Target, the tRNA-binding domain of the Sodalis glossinidius phenylalanine--tRNA ligase beta subunit: AGRFTGVVVGRVVECRQHSNADKLRVTKVDVGGERLLDIVCGAPNCRAGLRVAVAMLGAVLPGDFKIKVAKLRGEPSEGMLCSFSELGITGDHDGIIELPAEAPIGQDIR

Starting nanobody, numbered sequentially: EVQLQESGGGLVQAGGSLRLSCAASGRTSIIFIVGWFRQAPGKEREFVAEIILRLDVTYYADSVKGRFTISRDNAKNTVYLQMNSLKPEDTAVYYCAAVVNSDDLYAYWGQGTQVTVSS

Structure prediction before any mutation:
Amino acid sequence: AGRFTGVVVGRVVECRQHSNADKLRVTKVDVGGERLLDIVCGAPNCRAGLRVAVAMLGAVLPGDFKIKVAKLRGEPSEGMLCSFSELGITGDHDGIIELPAEAPIGQDIR
Amino acid sequence: EVQLQESGGGLVQAGGSLRLSCAASGRTSIIFIVGWFRQAPGKEREFVAEIILRLDVTYYADSVKGRFTISRDNAKNTVYLQMNSLKPEDTAVYYCAAVVNSDDLYAYWGQGTQVTVSS
Repeated sequence: AGRFTGVVVGRVVECRQHSNADKLRVTKVDVGGERLLDIVCGAPNCRAGLRVAVAMLGAVLPGDFKIKVAKLRGEPSEGMLCSFSELGITGDHDGIIELPAEAPIGQDIR
Repeated sequence: EVQLQESGGGLVQAGGSLRLSCAASGRTSIIFIVGWFRQAPGKEREFVAEIILRLDVTYYADSVKGRFTISRDNAKNTVYLQMNSLKPEDTAVYYCAAVVNSDDLYAYWGQGTQVTVSS
């Protein structure tokens, strides 16, 4: 498995379909900070209420993949909702990680 | 860093099909988005299609939607553009390009491959 930094527990507070891209979802995510993060997600299982693994700005994922601020199809995105494969964990390549409902928001998942 | 090489262009009759390939080399682990653009003589370069590799999400320009399909083969570090029902107005030099890291700017470009659709 690859090494990563900057990934914390979050909760999807809002999730709406992207206005210009059918499979993209526009989310607001709570990671325990002063404000919700805007994150664009393409996973079919992304929905409000879900506990997720959030790669924060400045996170480095396996393969030296760096998380930056971006606009994806016109929507701001300041993080990534991770799948198992994105964290270097072999197995399911579909969808983002669903963490237990009791996972403590803001905690580093390592 | 990242290098991109297109192939598969050529001359084809209207209504025909071609498949373009975009082979990536170098630091392929940081590639986030691969897109196809085209430029016809006397016109500005225009967006055709893109795939966000980590999300397996695709997007198409309206002018090609339903006729073109973007896909990938991760084992070969290659992205494809399947072009069906080709029209003379699809004639252009086609370029592949890549966004690296979770960015939104196409920083790496191939050299282009000519597609010519005859009536």

All structures and binding effects here are computed predictions, not measurements.

In the binder's CDR3, Ser102 contacts target Phe65 through Lys68, and Asp103 forms a salt bridge with that lysine. Where does S102H+D103G land relative to the starting design?

Prediction: Above it, becoming the running best. His102 keeps serine's contacts, reaches target Met80 and adds hydrogen bonds to Ser77 and the Lys68 and Gly79 backbones. Gly103 loses the salt bridge. The histidine ring probably fills this site better, though neither edit is tested alone.

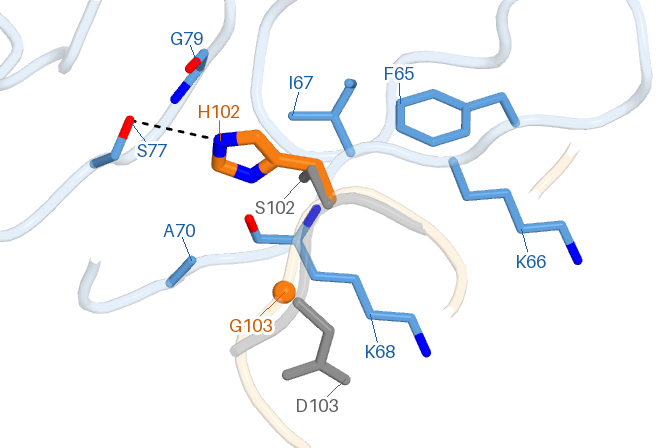
S102H+D103G near target Phe65, Lys68 and Ser77, with old side chains gray, new ones orange and target residues blue. In every panel, a dashed line is a polar contact in that particular model; the text goes by what most predictions agree on, which may be fewer bonds.

Binder Ile33 grazes target Leu72, Arg54 rests against target Phe65 and Met80, and His102 shares both of the arginine's partners. Does I33P+R54N+H102R damage the interface?

Prediction: Yes, binding likely suffers badly, and no reliable bound arrangement emerges. Losing the packing at two positions could explain this, and proline may also distort CDR1.

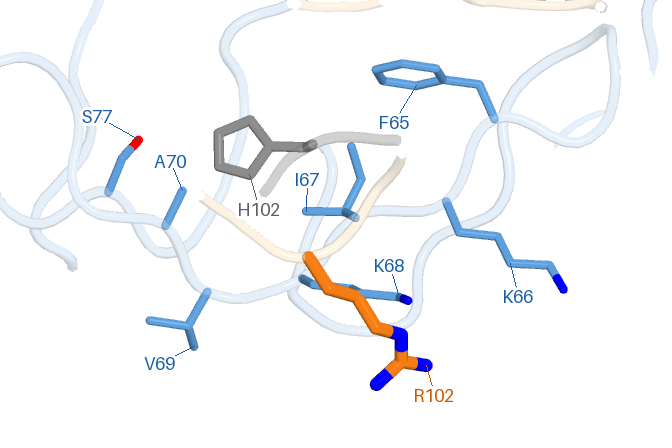
H102R overlaid on the earlier pose, near target Phe65, Ile67 and Ser77.

In CDR3, Asn101 hydrogen-bonds to the backbone of target Lys66, while Leu105 makes no lasting contact. Does N101D+L105N compromise binding?

Prediction: It doesn't; modelled binding strengthens, and this becomes the running best. Asp101 keeps the hydrogen bond and adds a salt bridge to target Lys68, while Asn105 remains uninvolved. A negative charge plausibly suits these lysines.

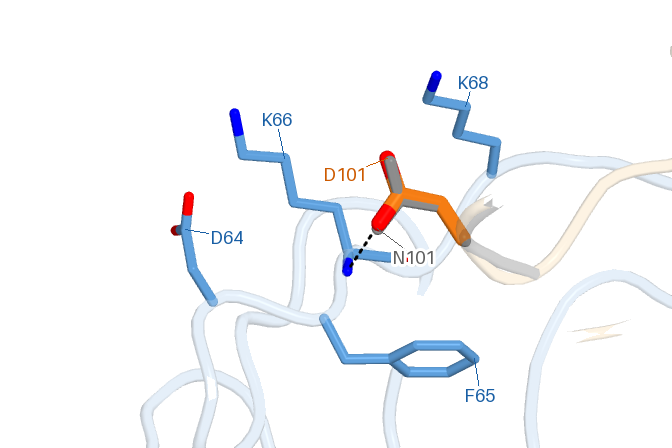
N101D beside target Lys66 and Lys68.

Binder Arg27 and Asp56 form salt bridges with target Asp64 and Lys23, respectively, and Arg54 leans on target Phe65 and Met80. Can I order R27H+R54Y+D56N without worrying about losing binding?

Prediction: No, binding likely drops sharply. The candidate cannot be placed with confidence, perhaps because the edits remove complementary charges.

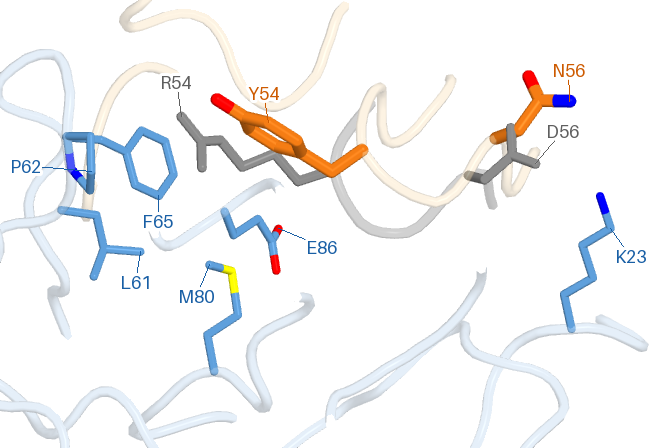
R54Y+D56N overlaid on the earlier pose, near target Lys23, Phe65 and Glu86.

Tyr59 in CDR2 lies against target Arg73, and binder His102 nestles among target Phe65, Ile67, Ser77 and Met80. Where does Y59Q+H102K land relative to the running best?

Prediction: Far below it, with no dependable complex. Flexible side chains may be poor substitutes for the packing of these rings.

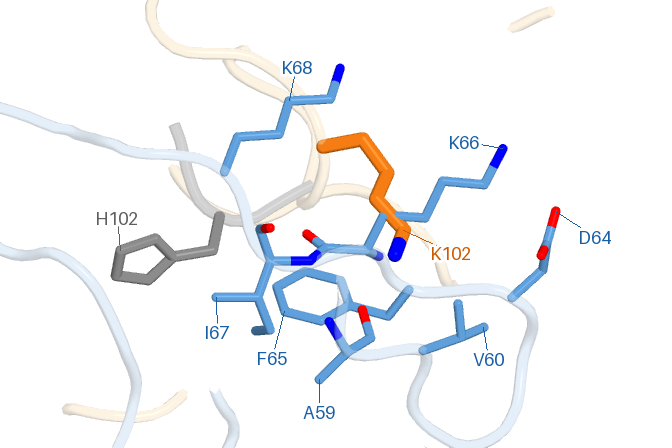
H102K overlaid on the earlier pose, near target Phe65 and Ile67.

Binder Ser29 brushes target Gly63 and Phe65, while CDR2's Ile52 and Leu55 sit loosely around target Leu72. Can you tell me whether S29K+I52L+L55I damages the interface?

Prediction: Yes, binding likely suffers. Ile55 settles against target Gly42, but Lys29 and Leu52 make only glancing contact. Binder Arg54 gains a salt bridge to target Glu86, while Glu50 loses packing against target Arg73. These mixed changes leave the decline unexplained.

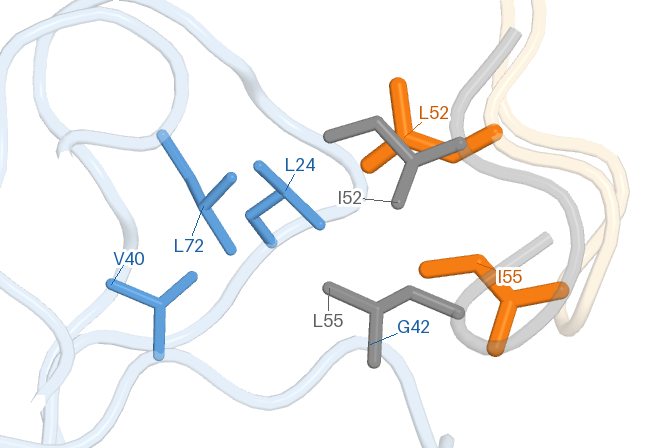
I52L+L55I near target Leu24, Gly42 and Leu72.

In CDR3, His102 bonds to target Ser77 and Gly79, Gly103 skims the surface, and Asp104 contacts target Ala70 and Lys71. Does H102S+G103D+D104N compromise binding?

Prediction: Yes, predicted binding is compromised. Asp103 regains its salt bridge to target Lys68, and Asn104 keeps a hydrogen bond to the target's Lys71 backbone. However, Ser102 cannot reach target Ser77, Gly79 or Met80, which probably outweighs the restored bridge.

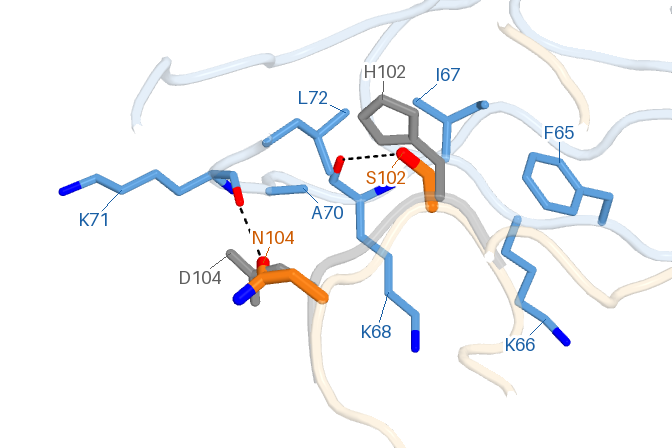
H102S+D104N near target Phe65, Lys68 and Lys71.

Binder Arg27 pairs with target Asp64, and Arg54 lies across target Phe65 and Met80. Can I order R27Y+R54F without risking binding?

Prediction: No, binding likely falls steeply, and the binder's placement becomes uncertain. Aromatic rings offer hydrophobic surface, but these sites may need arginine's charge or flexibility.

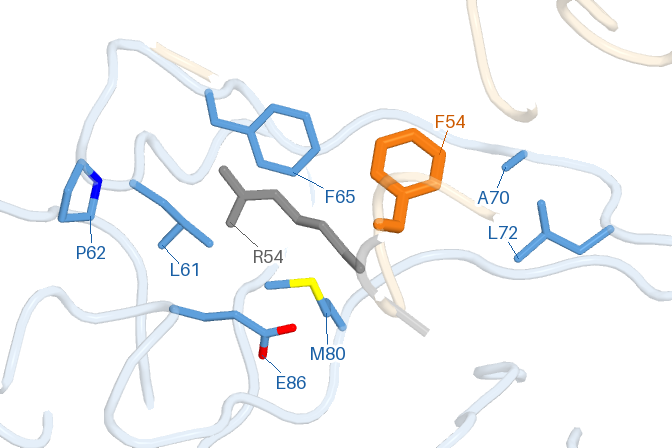
R54F near target Phe65, Met80 and Glu86.

Ile30 in CDR1 contacts target Phe65, and Val57 in CDR2 contacts target Lys23 and Leu24. Where does I30S+V57S land relative to the running best?

Prediction: On par, so the edits are not kept. Ser30 loosens the contact with target Phe65, while Ser57 stays against target Leu24 and hydrogen-bonds to Arg73. New polar contacts, including a salt bridge from binder Arg54 to target Glu86, may offset the lost packing.

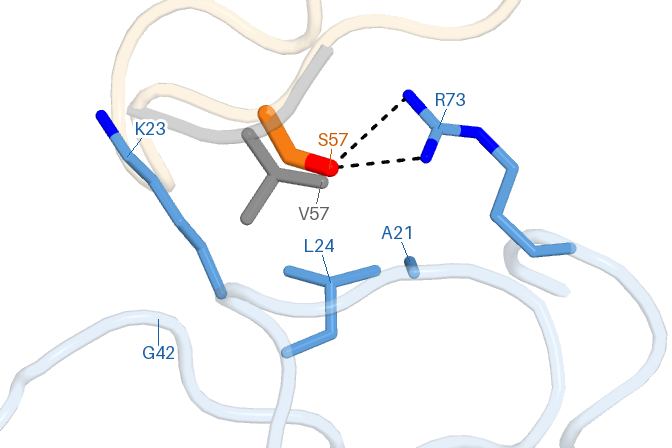
V57S near target Lys23, Leu24 and Arg73.

Binder Leu55 lightly touches target Leu24 and Gly42, Asp101 pairs with target Lys68, and His102 reaches target Ser77 and Met80. Would L55Y+D101T+H102Q damage the interface?

Prediction: Yes, binding likely suffers greatly, and no convincing complex forms. Removing both the charge and the ring from CDR3 is a plausible cause, though tyrosine might also crowd the CDR2 contact.

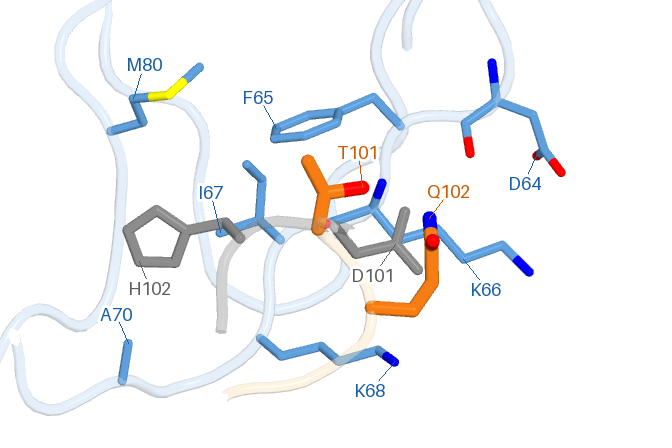
D101T+H102Q overlaid on the earlier pose, near target Lys66, Lys68 and Met80.

Binder Ile30 rests on target Phe65, Val57 meets target Lys23 and Leu24, and Gly103 grazes target Val69, Ala70 and Leu72. Does I30T+V57S+G103D compromise binding?

Prediction: It doesn't; computed binding strengthens, giving a new running best. Thr30 makes only light contact, Ser57 stays on target Leu24, and Asp103 lies against target Lys68. Since I30S+V57S is neutral, the gain probably comes from Asp103, from threonine rather than serine at position 30, or both.

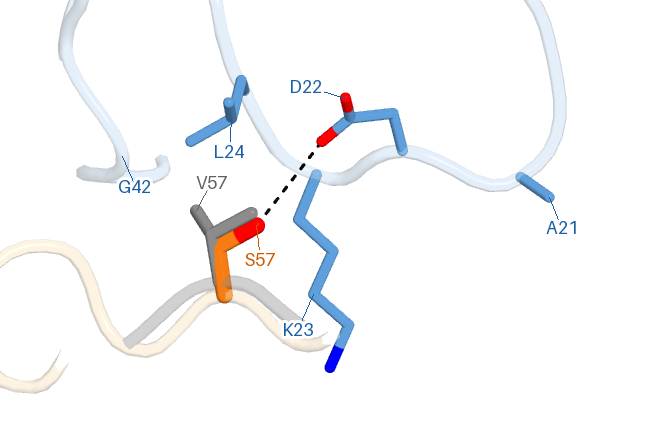
V57S near target Asp22, Lys23 and Leu24.

Phe32 in CDR1 presses against target Phe65, Leu72 and Met80, a hydrophobic patch that binder His102 also touches. Can I order F32V+H102T and expect to keep binding?

Prediction: No, binding likely drops a long way, with no trustworthy bound structure. Both replacements are short and branched, and may leave the patch poorly covered.

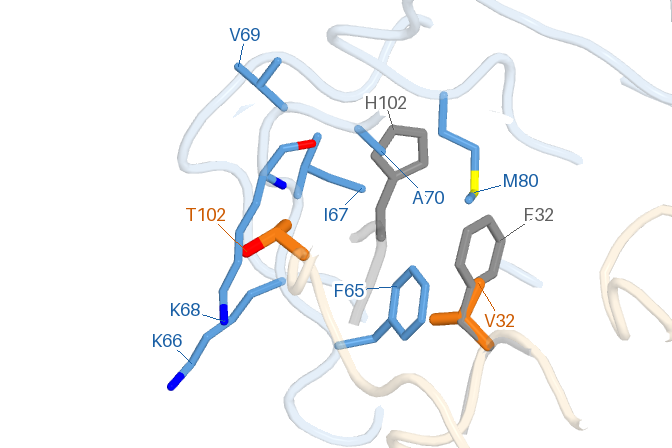
F32V+H102T overlaid on the earlier pose, near target Phe65, Ile67 and Met80.

Glu50 in CDR2 forms a salt bridge with target Arg73, and binder Asp103 sits against target Lys68. Where does E50Y+D103I land relative to the running best?

Prediction: Far below it, without a reliable placement. Each edit removes an acid beside a basic target residue, which suggests that charge matching matters here. Added bulk may hurt too.

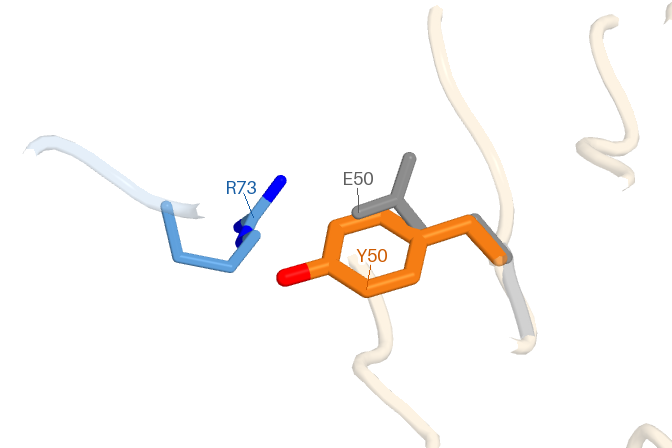
E50Y overlaid on the earlier pose, beside target Arg73.

Binder Thr30 skims target Gly63 through Phe65, Asp101 pairs with target Lys68, and His102 fits among target Phe65, Ile67, Ser77 and Met80. Does T30S+D101N+H102R damage the interface?

Prediction: Yes, binding likely suffers severely. Ser30 keeps the light contacts, but Asn101 loses the salt bridge. Arg102 still bonds to the target backbone, yet trades histidine's packing for contact with target Lys68. Poorer fit and a more positive loop beside that lysine probably both contribute.

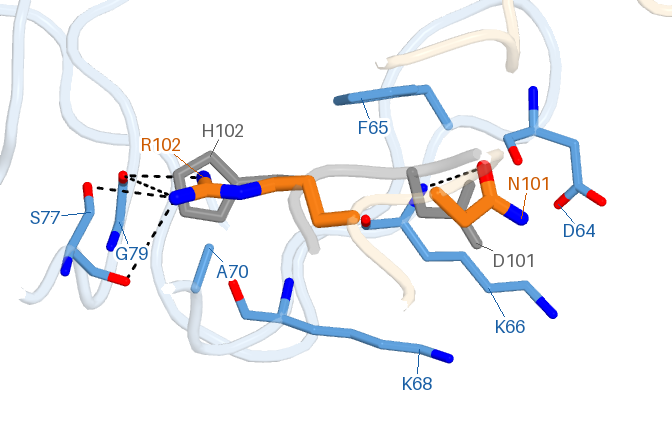
D101N+H102R near target Lys66, Lys68 and Gly79.

Binder Thr30 lies loosely by target Asp64, while Asp104 touches target Ala70 and hydrogen-bonds to the Lys71 backbone. Does T30R+D104G compromise binding?

Prediction: Yes, binding is expected to weaken. Arg30 brings positive charge close to target Lys66, and Gly104 loses the hydrogen bond. Either change could account for the decline.

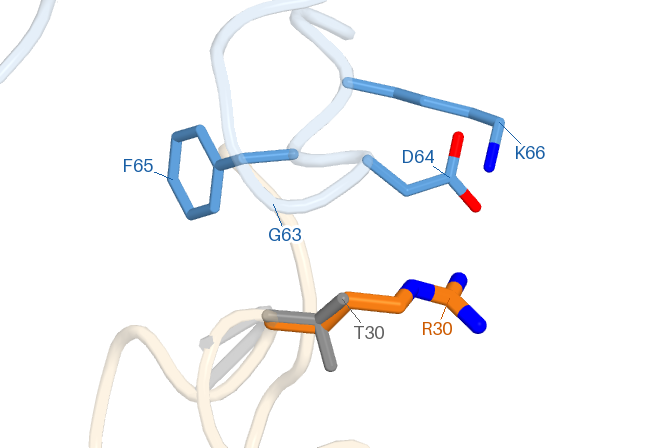
T30R near target Asp64 and Lys66.

Binder Ser29 bonds to the target's Gly63 backbone, Arg54 engages target Phe65, Met80 and Glu86, and Asp101 pairs with target Lys68. Can I order S29L+R54M+D101Y without worrying about binding?

Prediction: No, binding likely drops heavily, and the bound arrangement is unresolved. The new side chains cannot form salt bridges, and hydrophobic bulk apparently does not compensate.

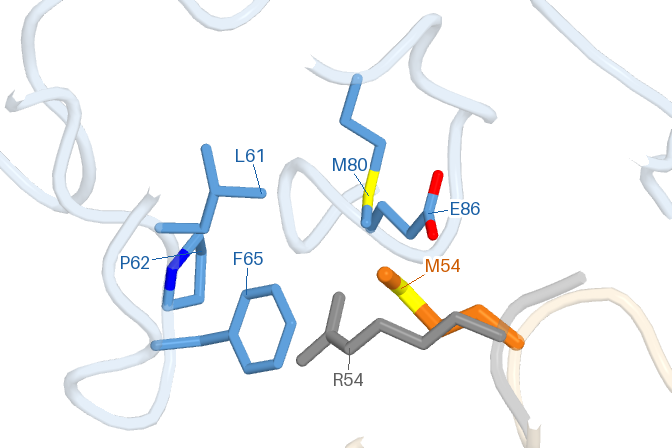
R54M overlaid on the earlier pose, near target Phe65, Met80 and Glu86.

Which design comes out best overall?

The one carrying I30T+V57S+N101D+S102H+L105N, with position 103 back at its original aspartate. It is predicted to bind far better than the start, through a confidently modelled interface.

Its sequence: EVQLQESGGGLVQAGGSLRLSCAASGRTSTIFIVGWFRQAPGKEREFVAEIILRLDSTYYADSVKGRFTISRDNAKNTVYLQMNSLKPEDTAVYYCAAVVDHDDNYAYWGQGTQVTVSS

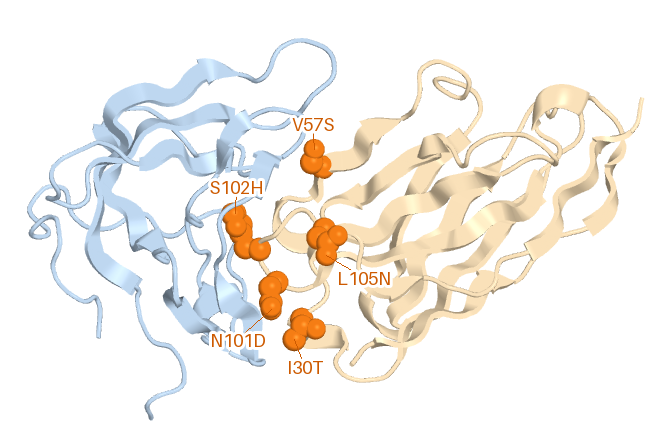
The final complex, with the target pale blue, the binder pale orange and side chains that differ from the start as orange spheres.

What does this target want from a binder?

The predictions favor histidine at binder position 102, combining packing against target Phe65, Ile67 and Met80 with hydrogen bonds to Ser77 and nearby backbone. They also favor acids facing the target's basic residues: Asp101 and Asp103 by target Lys68, Asp104 at the target's Lys71 backbone, and Glu50 by target Arg73.

The binder's aromatic Phe32 and long Arg54 cover the hydrophobic patch around target Phe65, while Arg27 and Arg54 pair with target Asp64 and Glu86, respectively. Small polar residues are tolerated at binder positions 30 and 57.

The predictions argue against replacing His102 or Arg54, shrinking Phe32, removing those acids, or adding positive charge near target Lys66 and Lys68. Because every candidate combines edits, these preferences for individual positions remain inferences.